Tuning a nanobody against an archaeal low-complexity protein

The starting design is a nanobody that sits across the loops of a low-complexity protein from the uncultured archaeon A07HR60. All structures and binding outcomes here are computed predictions, not measurements.

Target: MTQDDLSIPNSDEISPADIHPNANLSEASLRNANLSGADLRGADLQDANLTAADLRESLLTGADLSNADVEDADFTDAHLENADLPADFDTDR

Starting nanobody: QVQLQESGGGLVQAGGSLRLSCAVSGITFSDASMYWYRQAPGKQRELVAIIRINGKTKYADSAKGRFTISRDNTKNTVYLQMDNLKPEDTAVYYCNALDSYSEYWGQGTQVTVSS

Here is the predicted structure of the unmutated complex.
Amino acid sequence: MTQDDLSIPNSDEISPADIHPNANLSEASLRNANLSGADLRGADLQDANLTAADLRESLLTGADLSNADVEDADFTDAHLENADLPADFDTDR
Amino acid sequence: QVQLQESGGGLVQAGGSLRLSCAVSGITFSDASMYWYRQAPGKQRELVAIIRINGKTKYADSAKGRFTISRDNTKNTVYLQMDNLKPEDTAVYYCNALDSYSEYWGQGTQVTVSS
């Protein structure tokens, strides 16, 4: 996945260049974002709005998604080993 | 040149403790998340513990309650305190660092727990 494949339509502050390992994306507006294949290992996504985001095949090992809103987000084939997940995360996603 | 140098491994009796250290040079340590992995003979390498750049930690189920990861940003060093060791903890333990661009691995330190 290249930077050209990411899109973040609902943020004035976050661009594809901000999507990387250990990124500080706490409270970020990522609604409807295309983050498929993104490398977000160790990223801080606490309290982020990820509603309807595409996170298929993303690398999320060690990421912190505590209290993130993940309604309708797609985590198919995402790598979530040792991630902190929001309390009502559906592990069958 | 980036270097990750593990130390503190060795032979210990079951129920004992070891403290592993990993000294890191060649990157900005405070911008790296740090990981301990282990690999027993004939098994896949497994993640043991994570400490993030903000200091928050996460442990594999096999490590919870017995192992503690910590970091000292003034010494560019990550630690793994291993208590109540069991023969099943016998493995090579690897330090792993991830900054915004690259992943780096140490060469590993052997931990052997005898019964």

Residues are numbered sequentially along each chain, not by an antibody scheme. Of the nanobody's three binding loops, CDR2 faces an acidic patch. Its Arg52 forms a salt bridge with target Asp84 and hydrogen bonds to the backbone of target Gly62 and Ala63. Binder Lys56 engages target Gln46 and Asp64, while binder Lys58 pairs with target Asp84 and joins binder Ile50 and framework Leu47 against target Asn82.

Elsewhere, target Asn22 meets the binder's Ser33 (CDR1), Ile53 (CDR2) and Leu98 (CDR3). That leucine also rests on target Pro21 and Arg41, and binder Glu103 forms a salt bridge with the same arginine.

1. Problem: The Y59R/L98F/D99E mutant is predicted to bind better than the starting design, our baseline. Agree or disagree? Solution: Disagree; it fares far worse. In the baseline, binder Tyr59 and Asp99 only graze the target, whereas Leu98 sits against target Pro21 and Arg41. The mutant has no reliable modelled placement, so contacts cannot show which mutation is responsible.

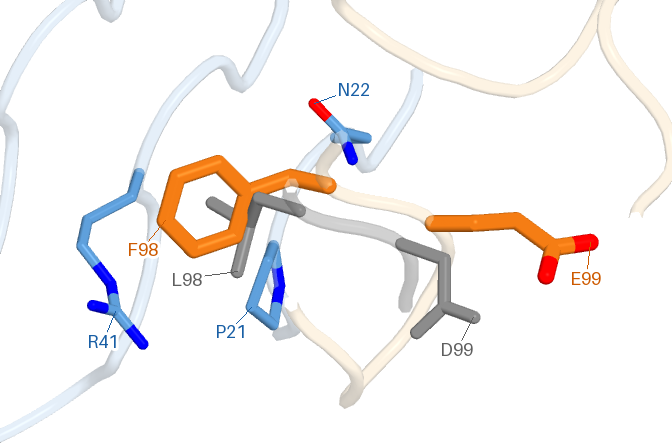
L98F and D99E near target Pro21, Asn22 and Arg41, with old side chains gray, new ones orange and target residues blue. In every panel, a dashed line is a polar contact in that particular model; the text counts only contacts that most of the models share.

2. Problem: In predicted binding, is K58N an improvement or a regression? Solution: An improvement, and it becomes the baseline. The CDR2 asparagine trades lysine's salt bridge with target Asp84 for a hydrogen bond and adds a backbone hydrogen bond with target Asn82. Binder Ile50 shifts from target Asn82 to Gly62. A compact amide may fit this loop better than a long, charged side chain.

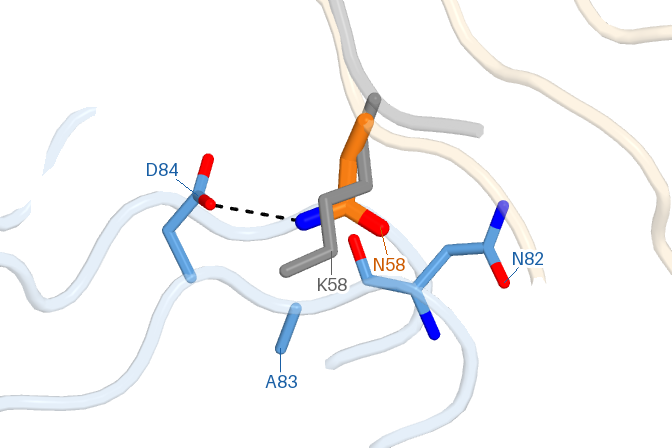
K58N beside target Asn82, Ala83 and Asp84.

3. Problem: Would swapping the baseline for I50V/R52S/N54Q improve predicted binding? Solution: No, it is a setback. Within CDR2, Val50 still reaches target Gly62, and position 54 stays peripheral. Ser52, however, loses arginine's salt bridge to target Asp84 and its hydrogen bonds to the target backbone. That loss is the likeliest cause, though it is not tested alone.

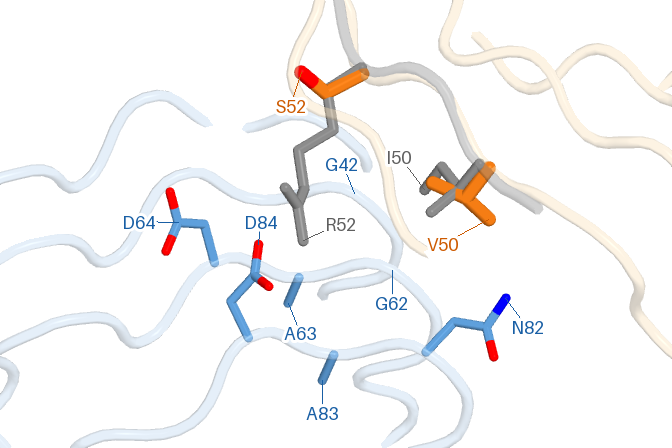
R52S and I50V near target Gly62, Ala63, Asp64, Asn82 and Asp84.

4. Problem: Rate N58Y for predicted binding: helps, hurts or neutral? Solution: Hurts. Tyrosine still leans on target Asn82 but gives up the hydrogen bonds to that residue and to target Asp84. Binder Ile50 also leaves target Gly62. Binder Lys56 gains a hydrogen bond to target Ser66, which apparently does not compensate.

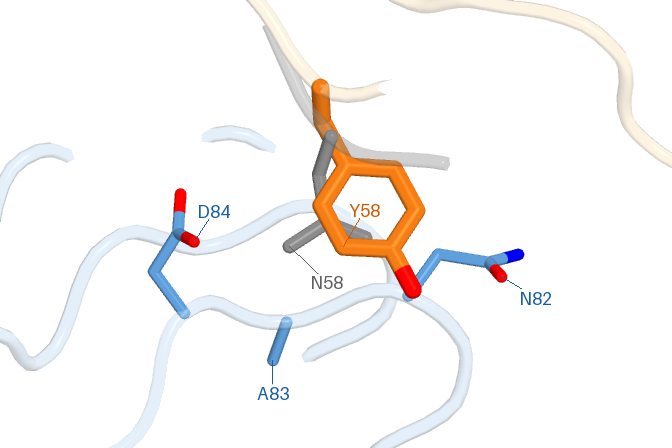
N58Y beside target Asn82, Ala83 and Asp84.

5. Problem: Does S33L do anything to predicted binding? Solution: Not really, so the baseline keeps serine. This CDR1 position exchanges a hydrogen bond to target Asn22 for nonpolar contact with target Gly42, and the two may be of similar value.

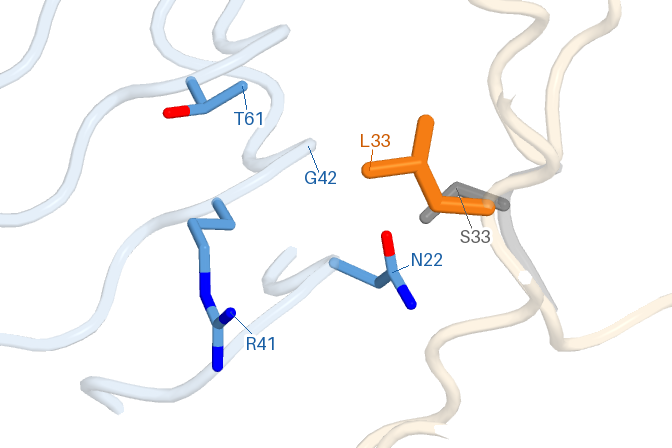
S33L among target Asn22, Arg41, Gly42 and Thr61.

6. Problem: S100I is predicted to bind better than the baseline. Agree or disagree? Solution: Disagree; it is about equal and is not kept. Ser100 in CDR3 only skims target His20, Pro21 and Asn22. Isoleucine settles against the histidine, but this contact seems to add little.

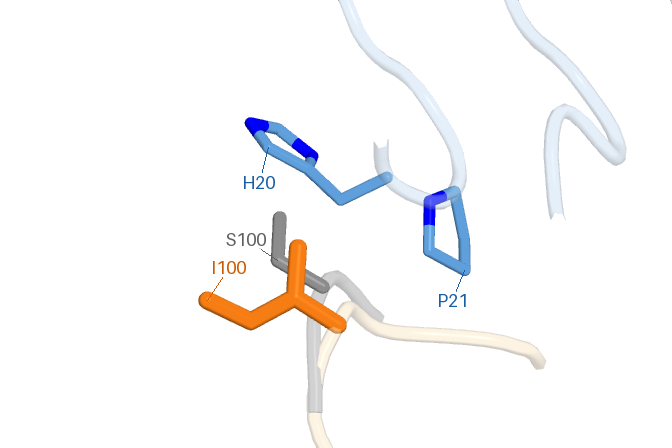
S100I next to target His20 and Pro21.

7. Problem: Is I50L a predicted improvement or a regression? Solution: An improvement, and it joins K58N in the baseline. Both side chains lie against target Gly62, but with leucine present, binder Asn58 gains a hydrogen bond to target Asn82. Moving the side chain's branch farther from the backbone may let this neighbor settle better.

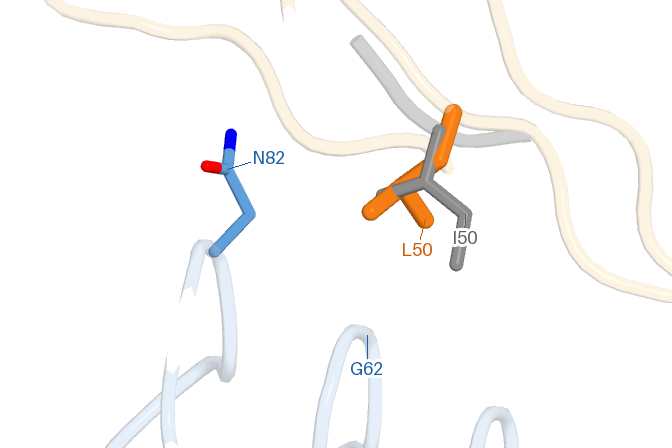
I50L near target Gly62 and Asn82.

8. Problem: Would adopting L50D/K56L/D99R improve predicted binding? Solution: No, it is a large setback. No dependable complex emerges, so only the old contacts offer clues. Binder Leu50 covers target Gly62, Lys56 bonds to target Gln46 and Asp64, and binder Asp99 is marginal. Adding an acid while removing a base plausibly suits the acidic patch poorly.

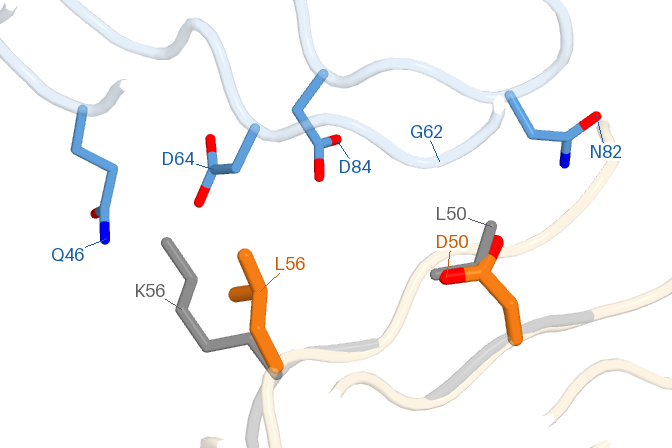
K56L and L50D, laid onto the baseline's pose, near target Gln46, Gly62, Asp64 and Asn82.

9. Problem: Rate N58K for predicted binding: helps, hurts or neutral? Solution: Hurts. Lysine regains its salt bridge with target Asp84 and reaches the backbone of target Ala83, but loses hydrogen bonding to target Asn82. As in mutant 2, asparagine comes out ahead, suggesting that a close polar fit matters more here than charge.

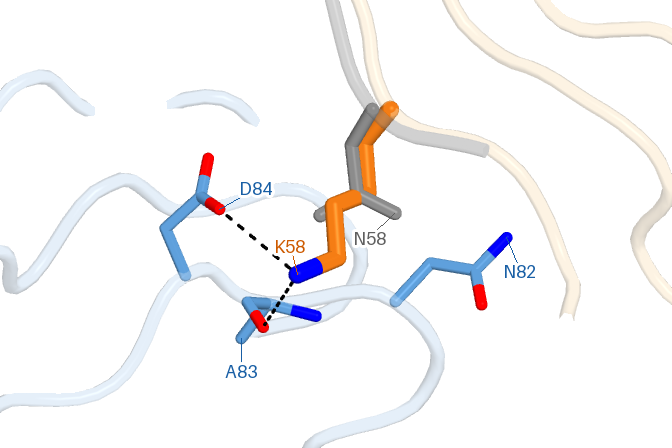
N58K beside target Asn82, Ala83 and Asp84.

10. Problem: Does S33V/I53T/N58S affect binding at all? Solution: Yes, it is predicted to weaken it greatly. In the baseline, binder Ser33 and Ile53 both meet target Asn22, while binder Asn58 bonds to target Asn82 and Asp84. Disturbing both regions may be costly, but the mutant's placement is too uncertain to tell.

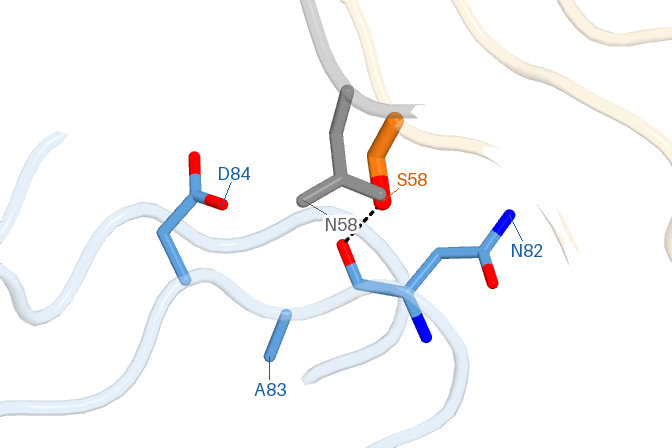
N58S with target Asn82, Ala83 and Asp84.

11. Problem: Y35G/R52I/Y59S is predicted to outperform the baseline. Agree or disagree? Solution: Disagree; it is far worse. Binder Tyr35 and Tyr59 make only glancing contact in the baseline, but isoleucine cannot supply the salt bridge and hydrogen bonds of binder Arg52. This echoes mutant 3, although without a trustworthy modelled complex, the tyrosine losses could matter too.

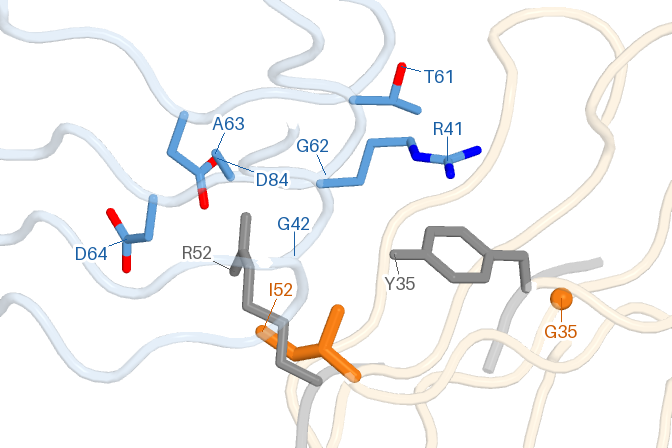
R52I and Y35G near target Arg41, Gly42, Gly62, Asp64 and Asp84.

12. Problem: In modelled binding, is L50I/N58S/S102G an improvement or a regression? Solution: A large regression. Binder Ile50 still touches target Gly62, Ser58 still hydrogen bonds to target Asn82 and Asp84, and binder position 102 has no lasting contact either way. Undoing I50L probably contributes, but the contacts do not explain so large a drop.

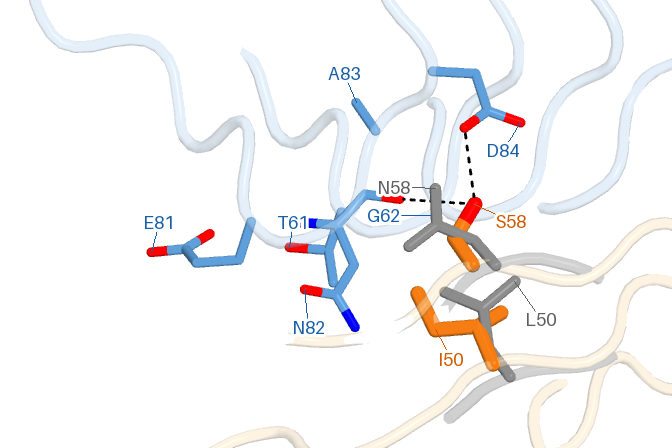
N58S and L50I near target Gly62, Asn82 and Asp84.

13. Problem: Would switching to S33I/L50I/N54K improve predicted binding? Solution: No, it is a major setback. The binder loses the Ser33 hydroxyl that bonds to target Asn22, reverts position 50, and gains a charge near target Asp44 and Gln46. The mutant cannot be placed with confidence, leaving the cause open.

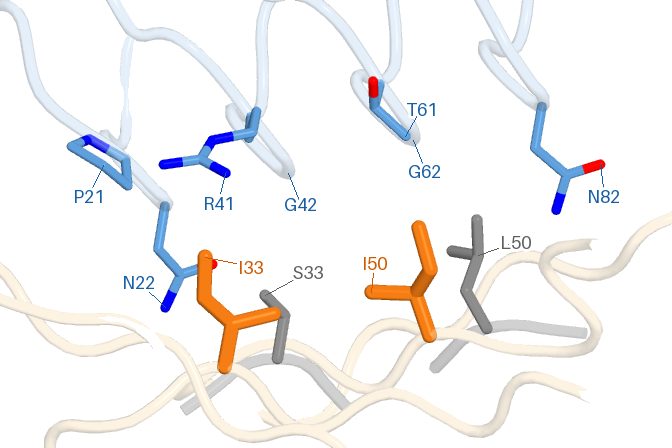
S33I and L50I near target Asn22, Gly42, Gly62 and Asn82.

14. Problem: Rate S33L/Y35V/L98I for predicted binding: helps, hurts or neutral? Solution: Helps, and all three mutations enter the baseline. Binder Leu33 gives up serine's bond to target Asn22 and nestles against target Arg41 and Gly42. Val35 loses tyrosine's faint contacts, Ile98 keeps leucine's, and binder Asp31 and Tyr59 gain backbone hydrogen bonds to target Asn22 and Asn82, respectively. S33L alone is neutral on an earlier baseline, so the side chains may fit cooperatively, but none can take sole credit.

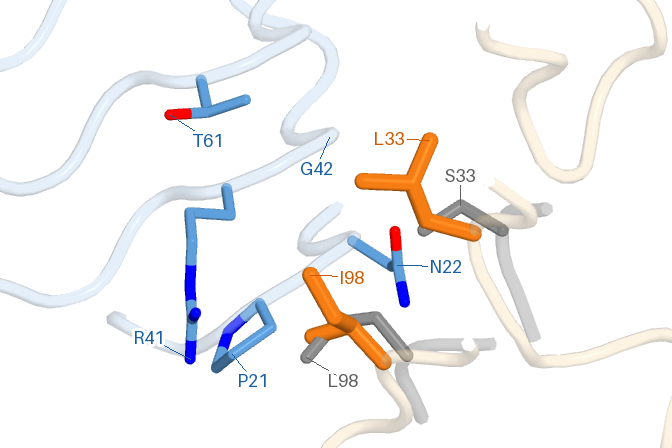
L98I and S33L near target Pro21, Asn22, Arg41 and Gly42.

15. Problem: Does L50D/K56T/E103D change predicted binding? Solution: Yes, it weakens it sharply. Binder Asp103 preserves the salt bridge to target Arg41, but Thr56 loses target Gln46 and Asp64. Binder Asp50 leaves target Gly62 to hydrogen bond with target Asn82, while binder Asn58 and Tyr59 each lose a bond to that residue. As in mutant 8, a more negative CDR2 may be the trouble.

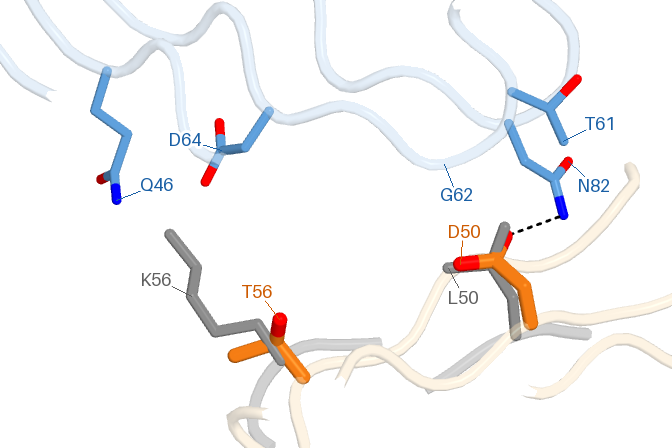
L50D and K56T near target Gln46, Gly62, Asp64 and Asn82.

16. Problem: D31N is predicted to bind better than the baseline. Agree or disagree? Solution: Disagree; it is about equal, and aspartate stays. This CDR1 position bonds to target Asn22 through its backbone, which either residue can offer.

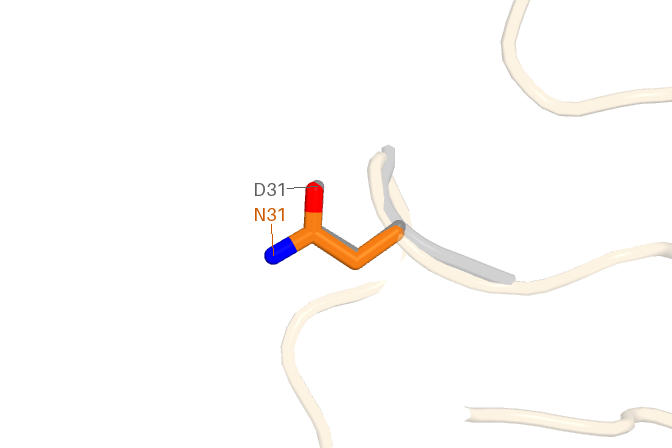
D31N, with no target residue close enough to be drawn.

17. Problem: Is D99E a predicted improvement or a regression? Solution: Neither; it performs on par and is not kept. Both acids merely brush target Pro21 and Asn22, so the extra length apparently finds nothing useful.

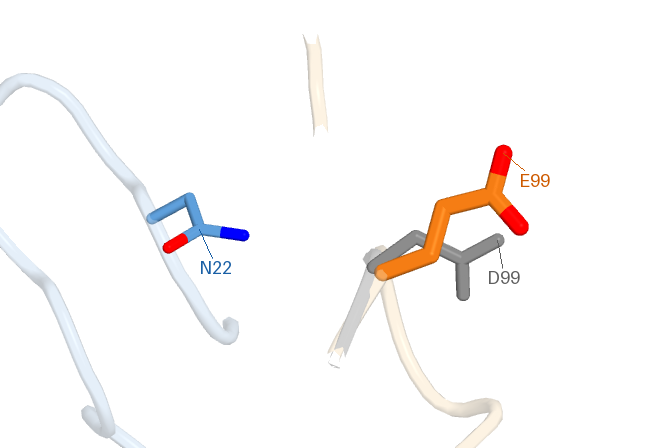
D99E near target Asn22.

18. Problem: Would replacing the baseline with L33V/N58K/I98L improve predicted binding? Solution: No, it is a severe setback. The mutant shortens the side chain facing target Arg41 and Gly42, reverts binder position 98, and restores the lysine disfavored in mutant 9. No convincing bound arrangement is found, so the damage cannot be apportioned.

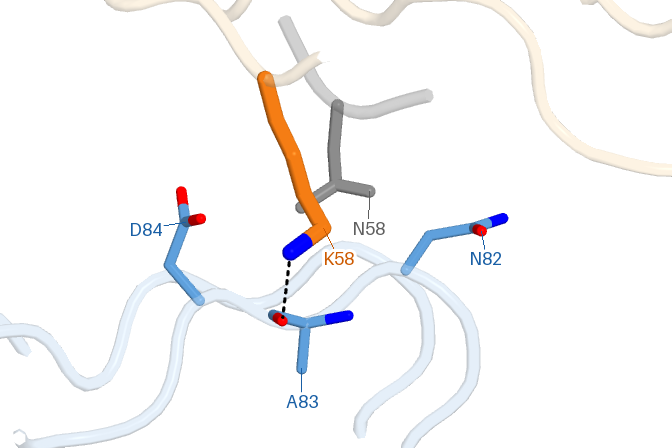
N58K with target Asn82, Ala83 and Asp84.

19. Problem: Rate I98F for predicted binding: helps, hurts or neutral? Solution: Hurts, by a wide margin. Phenylalanine keeps the backbone bond to target Asn22 and contact with target Arg41, but loses target Pro21. Binder Leu33 also parts from that arginine. The rigid ring seems too bulky for a spot that accepts leucine or isoleucine.

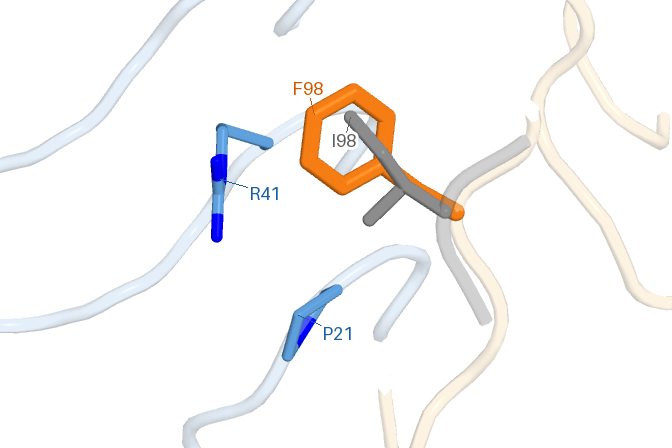
I98F beside target Pro21 and Arg41.

The best design is mutant 14, which carries S33L/Y35V/I50L/K58N/L98I relative to the start. It is predicted to bind far better than the starting nanobody, with a confidently modelled interface.

Final nanobody: QVQLQESGGGLVQAGGSLRLSCAVSGITFSDALMVWYRQAPGKQRELVALIRINGKTNYADSAKGRFTISRDNTKNTVYLQMDNLKPEDTAVYYCNAIDSYSEYWGQGTQVTVSS

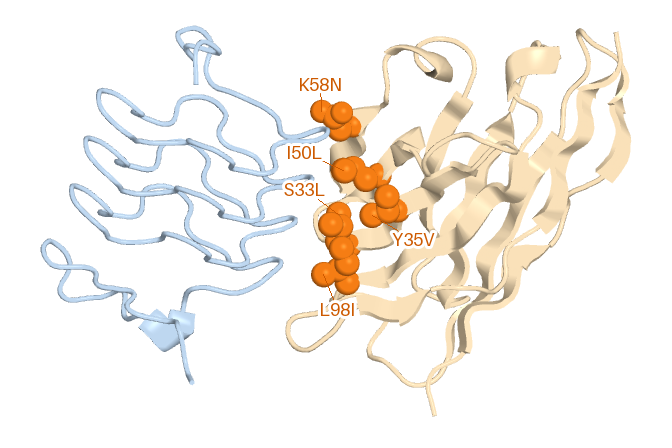
The final complex, with the target pale blue, the binder pale orange and side chains that differ from the start as orange spheres.

The predictions favor a binder that holds two regions of this target. At the acidic patch, they favor long, basic side chains at binder positions 52 and 56, facing target Asp84 and Asp64, although neither position is mutated alone. Position 50 does best with leucine over target Gly62, and position 58 with asparagine bonding to target Asn82 and Asp84.

Around target Pro21, Arg41 and Gly42, they favor the binder's aliphatic Leu33 and Ile98 in combination with Val35, with Glu103 retaining its salt bridge. Target Asn22 is held by binder Ile53 and the backbones of positions 31 and 98, while binder Leu47 and the Tyr59 backbone help hold target Asn82. The substitutions tried alone at binder positions 31, 99 and 100 matter little. The predictions argue against phenylalanine at 98, tyrosine or lysine at 58, and combinations that remove Arg52 or Lys56 or put an acid at 50.